# Substitutions in an antibody Fv directed at a bacterial secretin/TonB short N-terminal domain-containing protein

The target, which may be a single domain of this protein, has the sequence: MPDHDYDMPAARFDETAQQLAHATGCGIVYDDQSLSPVQVNAVKGRISIRQAIHQAIDGTALQVKQETADTIAVGRR

The starting Fv has the sequence: VH: QVQLVESGGGVVQPGRSLRLSCAASGFTISDIDMHWVRQAPGKGLEWVAIILSIRDTKYYADSVKGRFTISRDNSKNTLHLQMNSLRAEDTAIYYCARPPDSRKIIGDYAFMSVWGQGTTVTVSS VL: QSVLTQPPSVSEAPRQRVTISCSGSSSNIGRYAVNWYQQFPGKAPKLLIYYNKKRASGVSDRFSGSKSGTSASLAISGLQSEDEAYYYCAAWDHSLDQGVFGGGTKLTVL

Backbone model:
Amino acid sequence: MPDHDYDMPAARFDETAQQLAHATGCGIVYDDQSLSPVQVNAVKGRISIRQAIHQAIDGTALQVKQETADTIAVGRR
Amino acid sequence: QVQLVESGGGVVQPGRSLRLSCAASGFTISDIDMHWVRQAPGKGLEWVAIILSIRDTKYYADSVKGRFTISRDNSKNTLHLQMNSLRAEDTAIYYCARPPDSRKIIGDYAFMSVWGQGTTVTVSS
Amino acid sequence: QSVLTQPPSVSEAPRQRVTISCSGSSSNIGRYAVNWYQQFPGKAPKLLIYYNKKRASGVSDRFSGSKSGTSASLAISGLQSEDEAYYYCAAWDHSLDQGVFGGGTKLTVL
Repeated sequence: MPDHDYDMPAARFDETAQQLAHATGCGIVYDDQSLSPVQVNAVKGRISIRQAIHQAIDGTALQVKQETADTIAVGRR
Repeated sequence: QVQLVESGGGVVQPGRSLRLSCAASGFTISDIDMHWVRQAPGKGLEWVAIILSIRDTKYYADSVKGRFTISRDNSKNTLHLQMNSLRAEDTAIYYCARPPDSRKIIGDYAFMSVWGQGTTVTVSS
Repeated sequence: QSVLTQPPSVSEAPRQRVTISCSGSSSNIGRYAVNWYQQFPGKAPKLLIYYNKKRASGVSDRFSGSKSGTSASLAISGLQSEDEAYYYCAAWDHSLDQGVFGGGTKLTVL
């Protein structure tokens, strides 16, 4: 995946995930609906989707569980 | 049992309006992205509109922008398509559709696993 | 004229393998996942493949999907008469901010 320019404020996880997926075509997958309202960090910079999701969830209750070519799975720490 | 049932189709003259409904059962309609897809007689599938579960963000095909409005009524668990200024080329079977439990996958807007049976709209003089 | 280009028809003998191509651009297939639908006459479409190669629930492993660059392909092995149907590829398009379909391919089993 090529790098994208991000300038996204802190928001709910589901909102940030929607913007990341829309920008990149990479699906963001999670099984636990309680993750949707979790507050995540701002994302800024010309970075990869993998860097962007890690920047978003750093220090939160979330962690990356699995990465494939087309998807990033997120779960609770 | 997840199910979608469309209604509201009919025969109307050009320039008139119709409102389609899609009754959902077995799931909460506000939790999932919802689509309208149409198919003119003897033709292929044409995507019409989507309403996202997140912030009710809406996208439309160019052929319907400014004339059609997608919406949902969460109290009745129903998706709607308001179709104004109808044209002969809007004649089609209209399907509502949803992805599989998309609470697991954010970002696939062309992903439709559950379809209704369709409702027919005929626009003719 | 569909945004995604598919052959109008393909045919092959029973028990053989057929592929159906889907050609797009960097704004659709080159960026987003491809989904494939099967449609029998008079019926609603049925999802076969999503996220390029994942089979939908209940879909035979005779169906497989792939994507390379801005093109995608649906393969059907061990052809059976019940595979006769129309097949559509679909993806999101970033430039249009719309879902897009191919024009559909009629599969005939000879």

The site combines a helical face carrying D14, E15, A17, Q18, A21, H22 and A23 with a strand from G27 to Y30, and includes H4, G25, Q33 and D70 nearby. Antibody residues are marked HC (heavy chain) or LC (light chain), unmarked residues belong to the target, and numbering is sequential along each chain. Every structure and binding outcome here is a computed prediction, not a measurement. Each step modifies the running best, initially the starting Fv, and is compared with it.

## Step 1: HC K to S at position 104, HC Y to H at position 109, LC Y to F at position 32

These substitutions are predicted to destabilize the complex severely, and no reliable bound structure emerges. Beforehand, HC K104 in CDR-H3 lies against Y30 and pairs with its backbone, HC Y109 grazes Q18 and H22, and LC Y32 in CDR-L1 hydrogen-bonds to the H22 backbone. Phenylalanine lacks a hydroxyl for such bonding, but no single cause can be isolated.

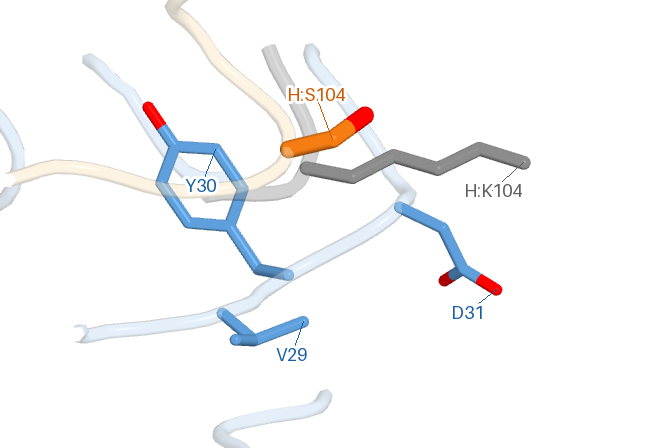
HC K to S at position 104 beside V29, Y30 and D31, with the old side chain gray, the new one orange and the target blue. Throughout, dashed lines are the polar contacts of just the one model drawn; the text goes by what most predictions agree on, which may be fewer bonds.

## Step 2: HC Y to V at position 109

Valine is predicted to destabilize the complex. The light contact with Q18 and H22 disappears, as does a hydrogen bond from LC Y51 to the G27 backbone. The tyrosine may therefore support the interface beyond what it touches directly.

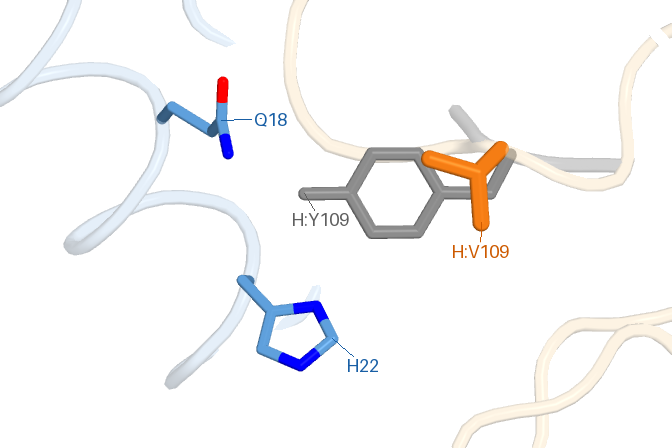
HC Y to V at position 109, with Q18 and H22.

## Step 3: HC I to V at position 54, HC R to I at position 103, LC Y to P at position 51

The prediction is a large destabilization, with no dependable binding geometry. HC I54 in CDR-H2 originally covers D14, E15 and Q18, HC R103 brushes Y30 and Q33, and LC Y51 in CDR-L2 meets G27, D70 and T71. Valine offers less packing surface and proline could distort its loop, though neither is tested alone.

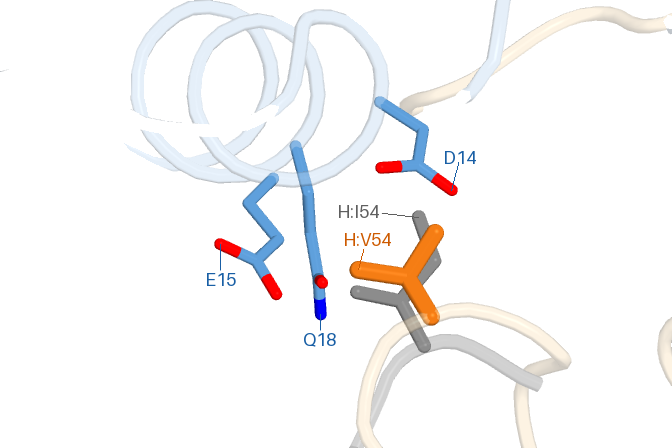
HC I to V at position 54, with D14, E15 and Q18.

## Step 4: HC Y to D at position 59, HC Y to T at position 109, LC K to R at position 54

Together these are predicted to destabilize the complex greatly, leaving its arrangement uncertain. Both tyrosines sit at the edge of H22, whereas LC K54 makes no lasting contact. Removing two rings from around the histidine is a plausible cause.

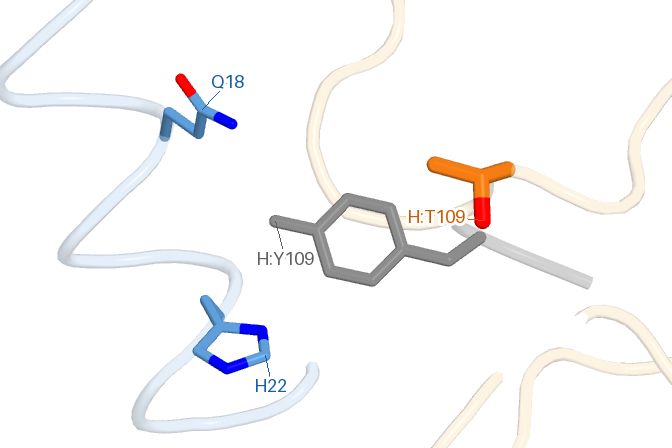
HC Y to T at position 109, with Q18 and H22.

## Step 5: HC G to L at position 107

This substitution alone is predicted to destabilize the complex sharply, and the Fv cannot be placed with confidence. The CDR-H3 glycine just reaches A21. Leucine probably finds no room there, or cannot adopt the backbone shape that glycine allows.

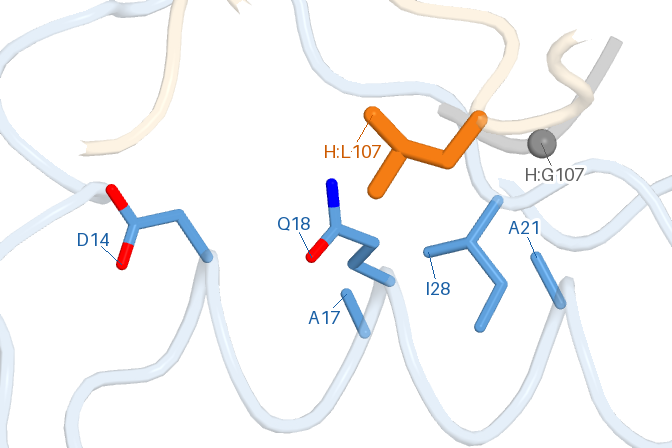
HC G to L at position 107, with D14, A17, Q18, A21 and I28.

## Step 6: HC I to V at position 106, HC Y to G at position 109, LC R to V at position 31

Heavy destabilization is predicted, without a trustworthy bound model. In the running best, HC I106 nestles among D14, A17, Q18 and Y30 and pairs with the I28 backbone, while LC R31 hydrogen-bonds to the A23 backbone. All three side chains shrink, and their effects cannot be separated.

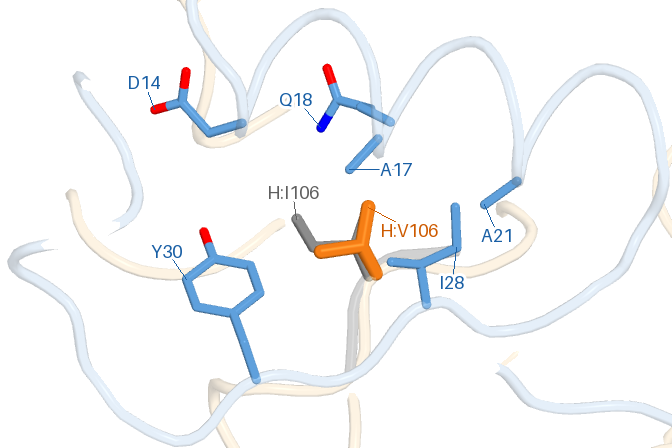
HC I to V at position 106, with D14, A17, Q18, A21, I28 and Y30.

## Step 7: HC I to F at position 106

Phenylalanine is predicted to destabilize the complex. It keeps all of the isoleucine's partners, so the contacts offer no explanation. A rigid ring may simply fit less well between helix and strand.

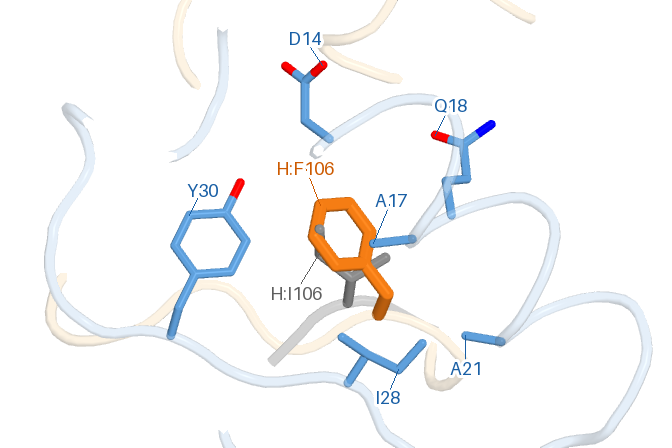
HC I to F at position 106, with D14, A17, Q18, A21, I28 and Y30.

## Step 8: HC R to E at position 103, HC K to I at position 104, HC I to L at position 106

This combination is predicted to stabilize the complex and becomes the running best. HC E103 rests on V29, where arginine only skimmed Y30 and Q33. HC I104 retains its hold on Y30 and adds Q33, and HC L106 preserves the isoleucine's contacts. New hydrogen bonds join the HC G107 backbone to H22 and LC Y51 to the D70 backbone. Isoleucine's preference for extended backbones may suit strand pairing, but the gain belongs to the group.

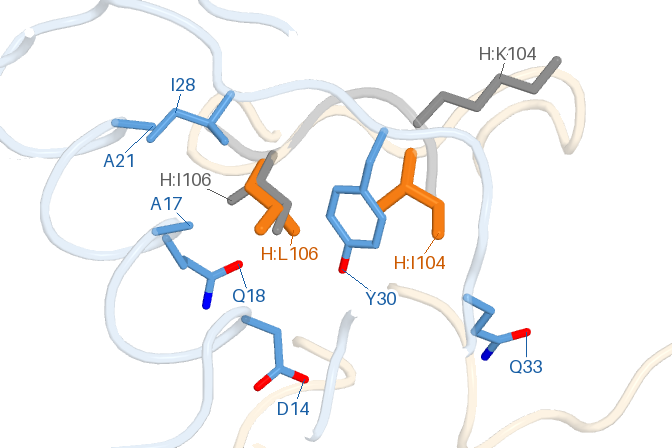
HC I to L at position 106 and K to I at position 104, with D14, A17, Q18, A21, I28, Y30 and Q33.

## Step 9: HC Y to D at position 109

A large destabilization is predicted. The tyrosine, by now packed against Q18 and H22, gives way to an aspartate that holds neither. HC L106 also loses Q18, and LC Y32 no longer packs against H22. New hydrogen bonds from HC G107 and HC D108 apparently cannot replace this packing.

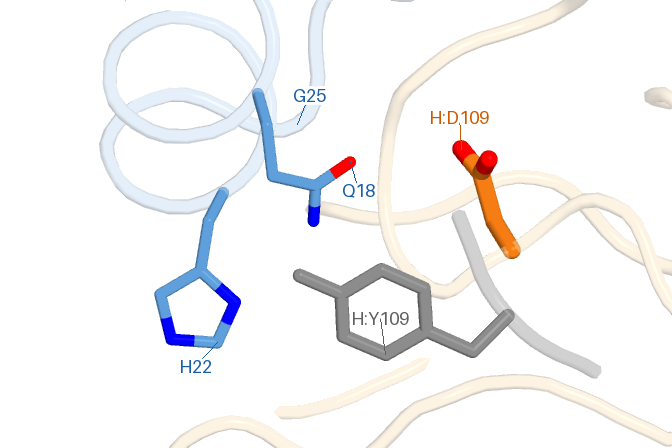
HC Y to D at position 109, with Q18, H22 and G25.

## Step 10: LC Q to E at position 98

Predicted stability is essentially unchanged, and the substitution is not retained. Neither residue at this CDR-L3 position engages the target, which probably explains why the added charge matters little.

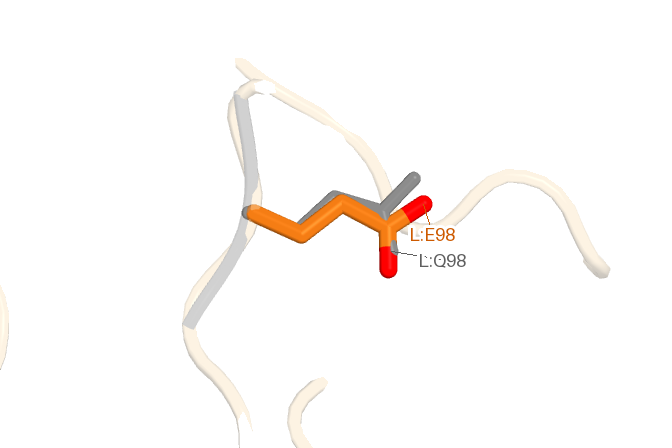
LC Q to E at position 98, with no target residue close enough to draw.

## Step 11: HC A to L at position 110, HC F to R at position 111, LC H to K at position 94

The three are predicted to stabilize the complex and are carried forward. Neither HC position contacts the target before or after, and LC K94 in CDR-L3 only comes within grazing distance of H22 and A23. Elsewhere, HC L52 gains packing with Q18, HC Y59 settles against H22, and HC Y109 hydrogen-bonds to Q18. HC L106 releases D14, and HC G107 and LC Y32 each lose a contact with H22. The benefit may come indirectly, through repositioned loops.

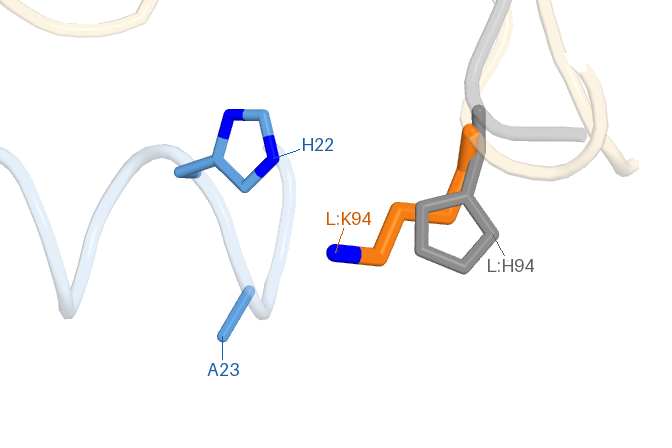
LC H to K at position 94, with H22 and A23.

## Step 12: LC Y to S at position 51

Serine is predicted to stabilize the complex and joins the running best. The tyrosine hydrogen-bonds to G27, D70 and T71, whereas serine makes no persistent contact. These losses do not explain the gain, although the large ring may have crowded this edge of the site.

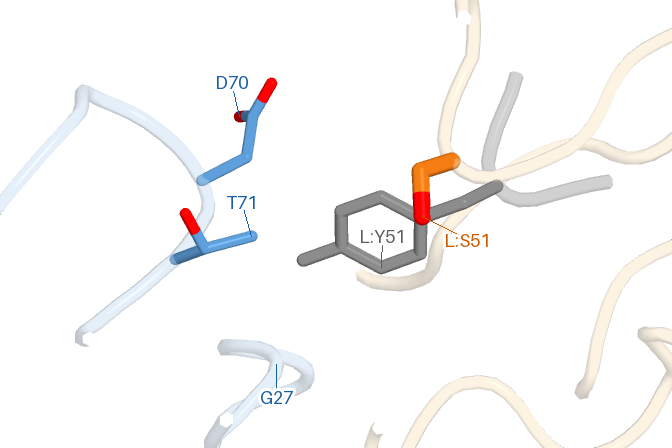
LC Y to S at position 51, with G27, D70 and T71.

## Step 13: HC L to Y at position 106, HC Y to F at position 109, LC N to T at position 52

The predicted effect is destabilizing. HC Y106 adds packing with D14 and a hydrogen bond to Y30. However, HC F109 lacks the hydroxyl for bonding to Q18 and H22, LC T52 drops the asparagine's bond to D70, and HC Y59 and LC W92 leave H22. The ring at HC position 106 may contribute, as in step 7.

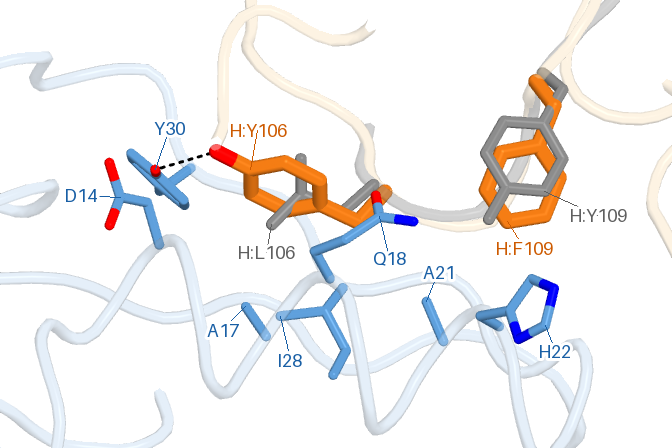
HC L to Y at position 106 and Y to F at position 109, with D14, A17, Q18, A21, H22, I28 and Y30.

## Step 14: HC L to G at position 52, HC R to S at position 55, LC N to R at position 52

These substitutions are predicted to destabilize the complex. LC R52 turns the hydrogen bond with D70 into a salt bridge, but CDR-H2 loses both the leucine's packing on Q18 and the arginine's salt bridge to E15. The weakened grip on the helix probably outweighs the new ion pair.

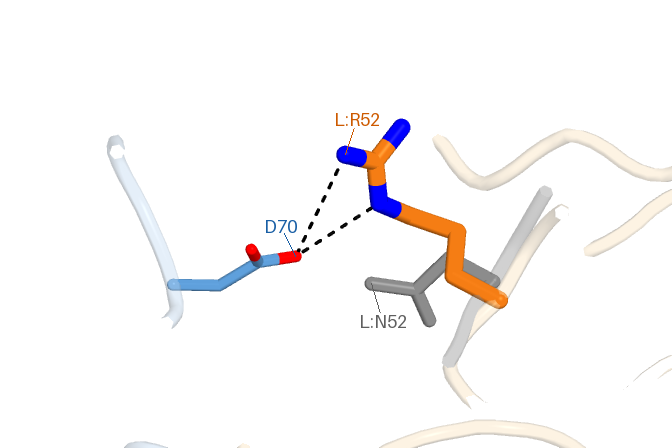
LC N to R at position 52, with D70.

## Step 15: HC E to L at position 103, HC Y to I at position 109, LC D to Q at position 97

Destabilization is predicted for this set. HC L103 keeps V29 and extends to D31, but HC I109 scarcely reaches H22 and cannot make the tyrosine's hydrogen bonds. LC Q97 loses the aspartate's bond to H22, and HC L52 slips off Q18. The cost seems to lie along the helix.

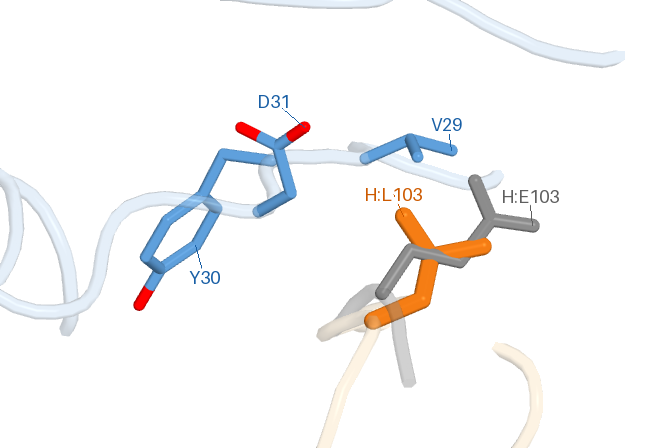
HC E to L at position 103, with V29, Y30 and D31.

## Step 16: HC Y to D at position 59, HC I to L at position 104, LC N to R at position 52

The complex is predicted to be strongly destabilized. HC L104 keeps the isoleucine's contacts and LC R52 forms a salt bridge with D70, but HC D59 abandons H22. HC L52 and HC Y109 lose contacts with Q18, and LC D97 loses its bond to H22. Removal of the tyrosine is a likely, though unisolated, cause.

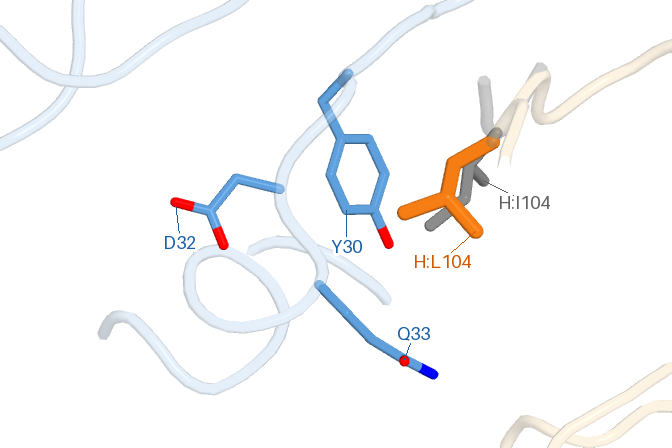
HC I to L at position 104, with Y30, D32 and Q33.

## The resulting design and what the target favors

The best design combines steps 8, 11 and 12. Its interface is modelled with confidence, and it is predicted to form a far more stable complex than the starting Fv.

Its sequence is: VH: QVQLVESGGGVVQPGRSLRLSCAASGFTISDIDMHWVRQAPGKGLEWVAIILSIRDTKYYADSVKGRFTISRDNSKNTLHLQMNSLRAEDTAIYYCARPPDSEIILGDYLRMSVWGQGTTVTVSS VL: QSVLTQPPSVSEAPRQRVTISCSGSSSNIGRYAVNWYQQFPGKAPKLLIYSNKKRASGVSDRFSGSKSGTSASLAISGLQSEDEAYYYCAAWDKSLDQGVFGGGTKLTVL

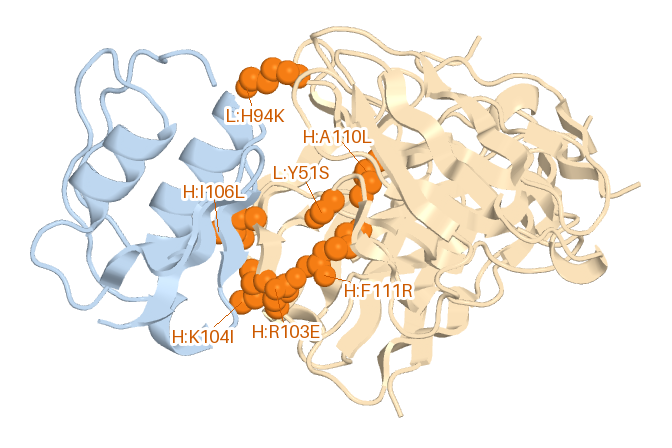
The final complex, with the target pale blue, the Fv pale orange and the side chains that differ from the start as orange spheres.

The predictions favor a CDR-H3 that pairs its backbone with I28 and Y30, using aliphatic side chains at HC positions 104 to 106, with HC E103 against V29 and glycine at HC position 107. On the helix, they favor tyrosine at HC position 109, whose ring covers H22 while its hydroxyl is available to Q18 and H22. HC Y59, LC Y32, LC W92 and LC D97 complete the surroundings of H22. Aliphatic HC L52 and HC I54 cover Q18, and positively charged HC R55 pairs with E15. At the margins, LC R31 bonds to H4 and A23, LC N52 bonds to D70, and serine is preferred to tyrosine at LC position 51.

The predictions argue against rings at HC position 106, bulk at HC position 107 and replacing HC Y109. They also disfavor giving up contacts with E15, Q18 or H22 in exchange for new ones at the periphery.